# Replacements in a nanobody against adenylyl-sulfate kinase

The target was adenylyl-sulfate kinase from Hyphomicrobiales.

Target sequence: MKVLIMGLPNSGKTFLAKKIAEILKVPNINADALRQMCNDWEFSEAGRERQSERMAMIANYENQRNDYVICDFVCPTRKTREIFKAGFVIWMDTSRPCKYPDTIKIFENPKKFDYRVTAFDDADVEKIIIKLLERKNTKIRKS

Starting nanobody, numbered sequentially along the chain: QVQLQESGGGLVQAGGSLRLSCAASGNTSSINLMGWYRQAPGKEREFVAAILSTGSPLYADSVKGRFTISRDNAKNTVYLQMNSLKPEDTAVYYCASNGQKYWGQGTQVTVSS

All structures and binding effects described here were predicted by computation, not measured.

## The CDRs and the target's helices

Versus the starting design, which served as the first parent, L52N was predicted to bind far worse. Leu52 in CDR2 had grazed the target's Ile23, whereas the variant had no reliable binding pose. A polar amide probably suited this hydrophobic neighbor poorly.

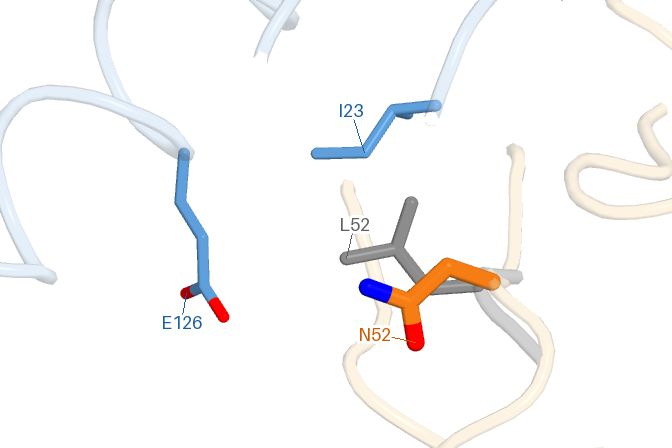
L52N near target Ile23 and Glu126, with the old side chain gray, the new one orange and target residues blue. Dashes in these pictures mark polar contacts in a single prediction; only those that persist from model to model count as bonds in the text.

L33A+K101V was predicted to be strongly affinity-reducing. Leu33 in CDR1 had rested against target Leu133, and Lys101 in CDR3 had lightly touched target Asp67. The variant could not be placed with confidence. Lost hydrophobic packing was a plausible cause, but the two replacements were not separated.

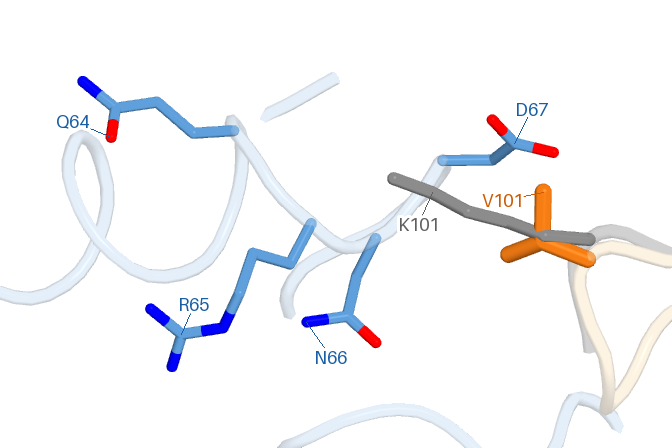
K101V near target Gln64, Arg65, Asn66 and Asp67.

Computed affinity following S56Y+Q100G turned out far lower. Neither Ser56 in CDR2 nor Gln100 in CDR3 had made a steady target contact, so the contacts did not explain why the pose became uncertain.

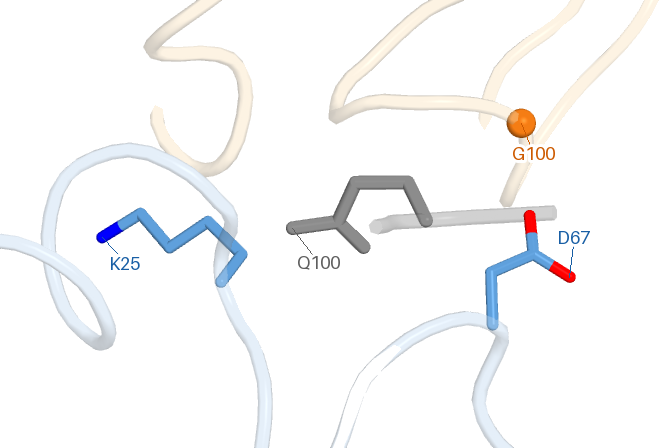
Q100G near target Lys25 and Asp67.

Against the parent, L52I+L58V was expected to bind far worse. In CDR2, Leu52 had brushed target Ile23, while Leu58 had lain against a target helix at Glu126, Ile129 and Ile130. No dependable pose emerged. Both new residues were hydrophobic but beta-branched, suggesting that shape or reach also mattered.

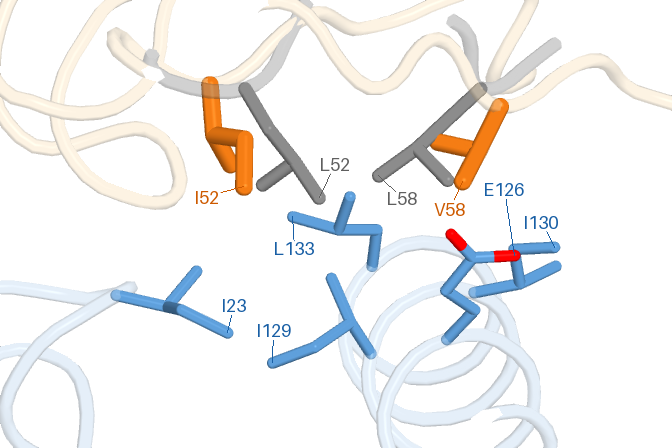
L52I+L58V beside target Ile23, Glu126, Ile129, Ile130 and Leu133.

S30Q was modelled as roughly affinity-neutral and was not kept. Serine and glutamine at this CDR1 position both just reached target Lys25, so the longer side chain apparently added little.

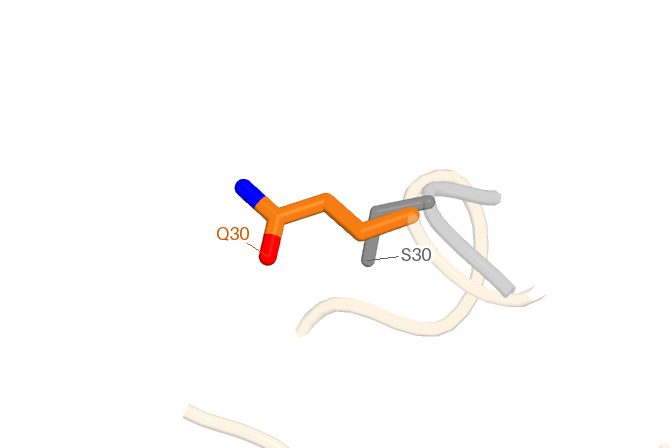
S30Q, with no target residue close enough to be drawn.

Predicted affinity after L58D was far lower. The binder's Leu58 had packed against target Glu126, Ile129 and Ile130, and aspartate left no convincing pose. Its carboxylate would probably be repelled by the glutamate and costly to bury beside the isoleucines.

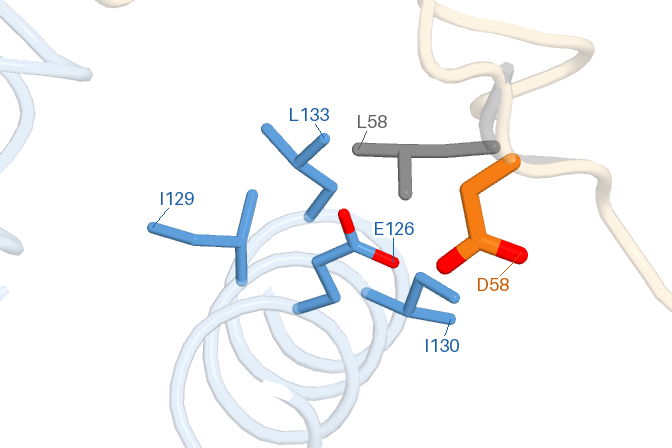
L58D beside target Glu126, Ile129, Ile130 and Leu133.

Compared with the parent, still the starting design, L33M was predicted to bind far worse. The binder's Leu33 had met target Leu133, but with methionine the pose was uncertain. A flexible, unbranched chain may have been a poor substitute for leucine's shape.

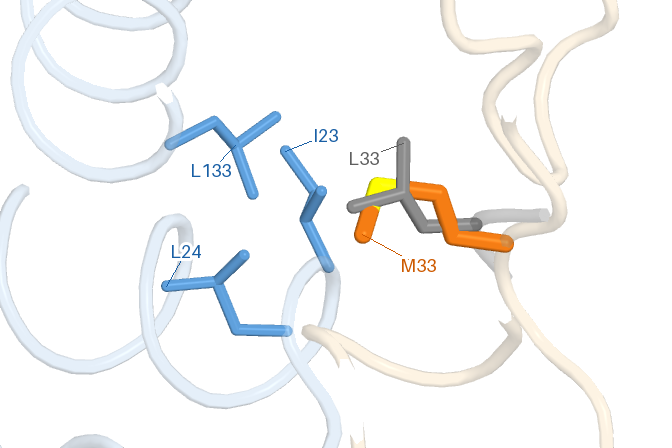
L33M near target Ile23, Leu24 and Leu133.

## Around target Asp67 and Ile130

M34I+S53N+Q100R was predicted to be affinity-enhancing and became the parent. Binder positions 34 in CDR1 and 53 in CDR2 had no steady target contact before or after. In CDR3, however, Arg100 reached partners that glutamine had not. It formed a salt bridge with target Asp67, packed against and hydrogen-bonded to target Tyr68, and bonded to the target backbone at Leu133 and Arg135. Arginine's long reach and charged, hydrogen-donating tip plausibly suited this site, although the variant did not isolate its contribution.

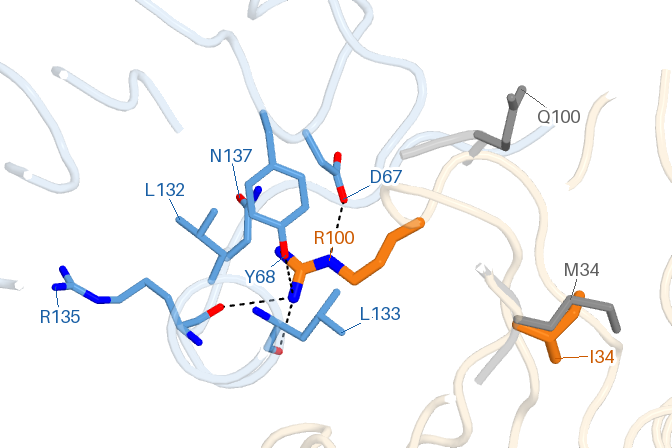
Q100R and M34I, with target Asp67, Tyr68, Leu133 and Arg135.

Modelled affinity following L58F turned out higher, and the replacement was carried forward. The binder's Phe58 covered the same target residues as leucine: Glu126, Ile129 and Ile130. Elsewhere, binder Leu33 gained packing against target Ile23, as did binder Arg100 against target Asp67, and binder Tyr37 hydrogen-bonded to the backbone of target Leu133. The larger ring may have filled the helix surface better.

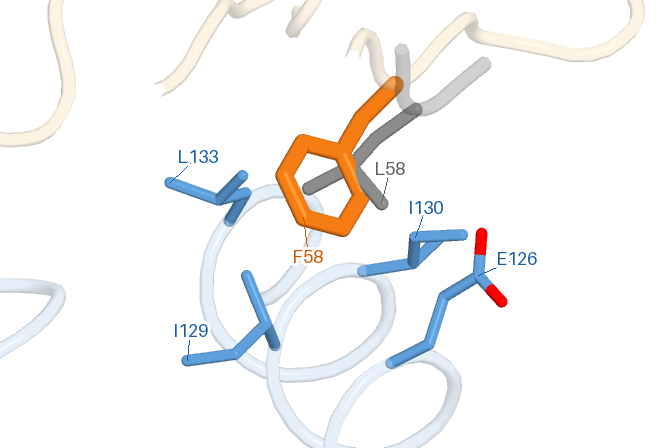
L58F beside target Glu126, Ile129, Ile130 and Leu133.

Versus this parent, S30D+F58P+G99D was predicted to bind far worse. The binder's Asp30, like serine, only skimmed target Lys25, while Pro58 retained only target Ile130. Asp99 in CDR3 kept glycine's backbone hydrogen bond to target Leu24 and added contacts with target Val26 and the Asp67 backbone. The pose shifted, the recently gained contacts of binder Leu33 and Tyr37 disappeared, and binder Asn32 stopped packing against target Lys25. These losses seemingly outweighed the additions.

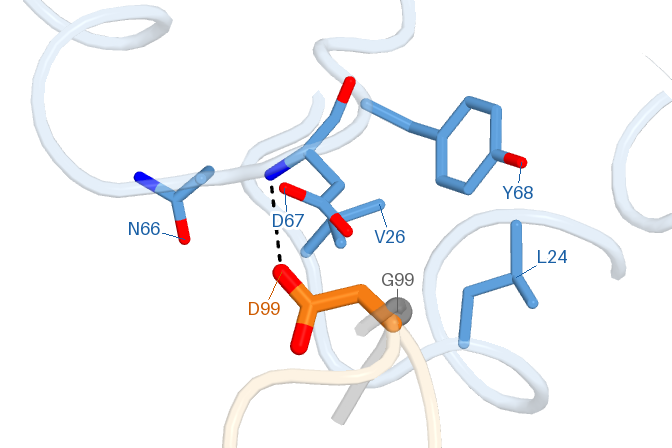
G99D near target Leu24, Val26, Asp67 and Tyr68.

## CDR2, CDR3 and their target neighbors

L52F+P57T was computed to be affinity-enhancing and became the parent. In CDR2, Leu52 had packed only against target Ile23, whereas Phe52 also reached target Glu126, Ile129 and Ile130. The binder's Thr57 gave up proline's faint contact with that glutamate. As the pose shifted, binder Asn32 hydrogen-bonded to the target's Ile23 backbone, binder Thr54 bonded to target Glu126, and framework Phe47 met target Ile130. Binder Asn32 lost its packing against target Lys25, as did binder Leu33 against target Ile23 and Leu133. A ring spanning both helices offered a likely explanation, although removing proline may also have helped the loop settle.

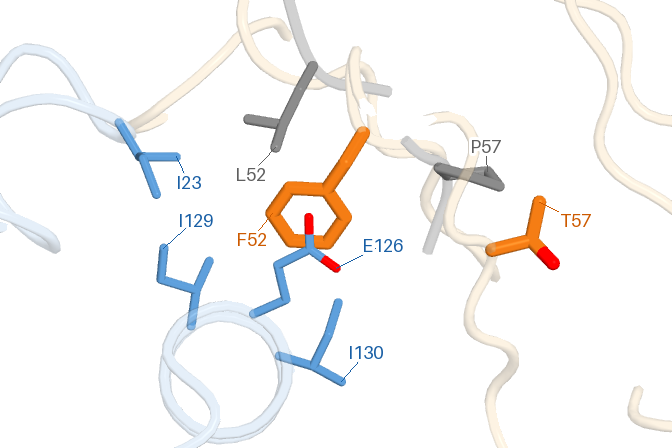
L52F+P57T beside target Ile23, Glu126, Ile129 and Ile130.

Expected affinity after the CDR3 replacements N98L+R100K+Y102V was far lower. The binder's Asn98 had lain against target Leu24 and Lys25, its Arg100 had engaged target Asp67, Tyr68 and Leu133, and its Tyr102 had lacked a steady partner. The variant had no reliable pose. Lysine preserved the charge but perhaps not arginine's hydrogen bonds, though either other replacement could have been responsible.

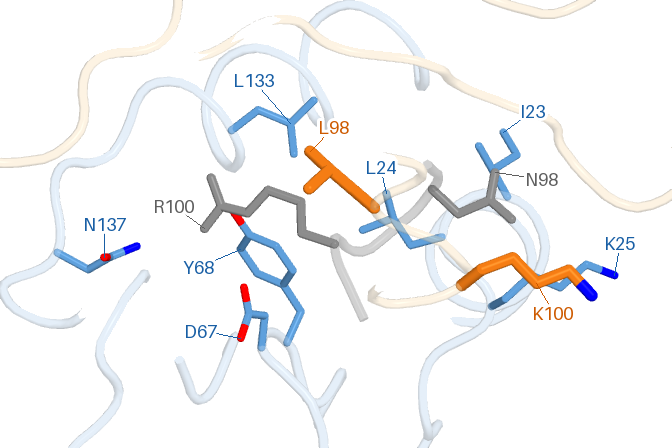
R100K and N98L near target Leu24, Lys25, Asp67, Tyr68 and Leu133.

Relative to the parent, S56E was predicted to bind worse. Ser56 in CDR2 by now hydrogen-bonded to target Glu126. Glutamate exchanged that bond for a close approach of like charges, which probably repelled each other.

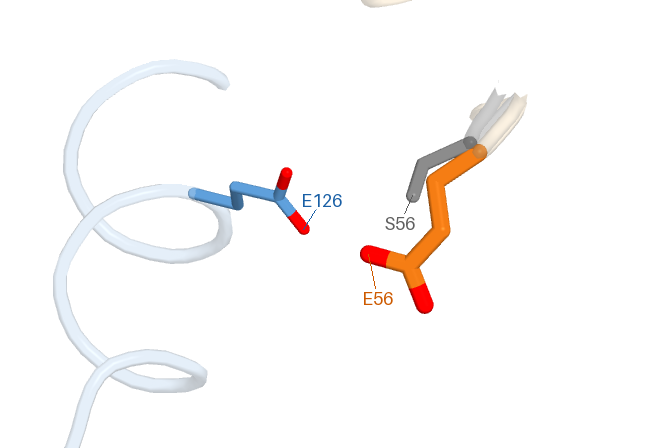
S56E beside target Glu126.

Y59Q was predicted to be about affinity-neutral and was not retained. Tyr59 in CDR2 had only brushed target Glu134, and glutamine made no steady contact. Binder Arg100 also lost its packing against target Leu133, apparently at little cost.

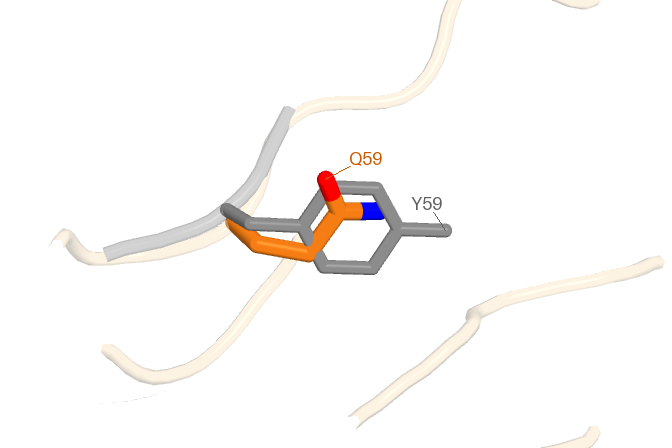
Y59Q, with no target residue near enough to be shown.

Computed affinity following F52L+R100G turned out far lower. The binder's Leu52 kept target Ile23 but no longer reached the other helix, and Gly100 reduced arginine's network to a marginal contact with target Asp67. Binder Thr54 lost its bond to target Glu126, although binder Asn32 regained packing against target Lys25. Both smaller residues plausibly contributed to the decline.

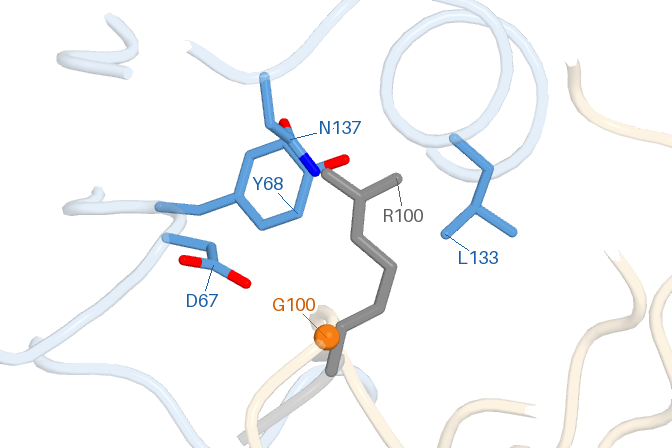
R100G near target Asp67, Tyr68, Leu133 and Asn137.

## The target backbone from Glu22 to Leu24

Versus the parent, S30T+L33K+G99S was modelled to bind far worse. In CDR1, Thr30 lost serine's slight contact with target Lys25, while Lys33 exchanged light hydrophobic contacts for a salt bridge to target Asp67 and packing against target Leu133. Ser99 in CDR3 also bonded to that aspartate, but lost glycine's backbone bond to target Leu24. In the shifted pose, binder Asn32 bonded to the target backbone at Leu24 instead of Glu22 and Ile23. The new contacts, including those of binder Tyr37 and Phe52, apparently failed to offset this rearrangement.

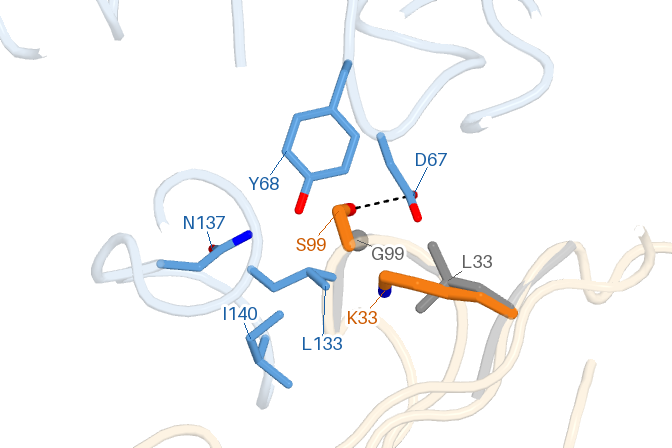
G99S and L33K near target Asp67, Tyr68 and Leu133.

F52I+G99S was predicted to be strongly affinity-reducing. The binder's Ile52 merely grazed target Ile23 instead of spanning both helices, and its Ser99 traded the backbone bond to target Leu24 for a faint contact with target Asp67. The pose moved, restoring some earlier contacts with target Lys25 and Leu133 but breaking the bonds from binder Asn32 and Thr54 to target Glu22 and Glu126, respectively. Loss of the ring, of glycine's backbone freedom, or of both could have explained the result.

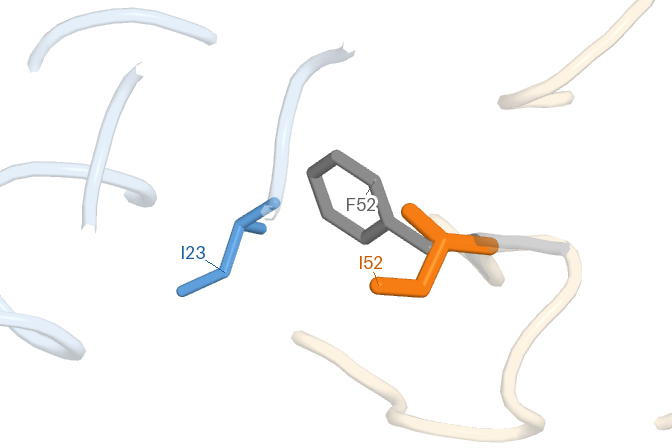
F52I beside target Ile23.

## The whole interface

The best design carried M34I+L52F+S53N+P57T+L58F+Q100R. It had a confidently modelled interface and was predicted to bind far better than the starting nanobody.

Final sequence: QVQLQESGGGLVQAGGSLRLSCAASGNTSSINLIGWYRQAPGKEREFVAAIFNTGSTFYADSVKGRFTISRDNAKNTVYLQMNSLKPEDTAVYYCASNGRKYWGQGTQVTVSS

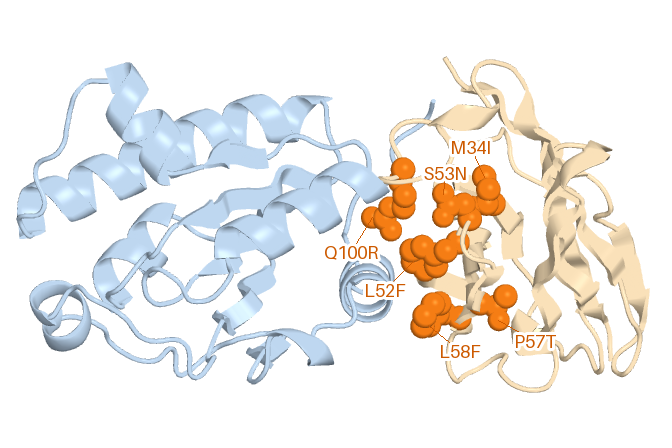
The final complex, with the target pale blue, the binder pale orange and side chains that differ from the start as orange spheres.

The predictions favored large hydrophobic side chains against the target's helices. Binder Phe52 spanned target Ile23 and the surface formed by Glu126, Ile129 and Ile130, with binder Phe58 alongside. Framework Phe47 extended the packing to target Leu133 and Glu134, and framework Arg45 met target Ile140.

For polar contacts, they favored binder Arg100 facing target Asp67 and Tyr68, and the small, neutral hydroxyl side chains of binder Thr54 and Ser56 facing target Glu126. Binder Asn32, Asn98 and Gly99 held the target segment from Glu22 to Lys25, largely through backbone hydrogen bonds.

The predictions disfavored acidic residues at binder positions 56 and 58, asparagine at 52 and methionine in place of Leu33. Variants with beta-branched residues at 52, or lacking Gly99 or Arg100 once it was in place, also fared poorly, although those replacements were tested only in combination with others.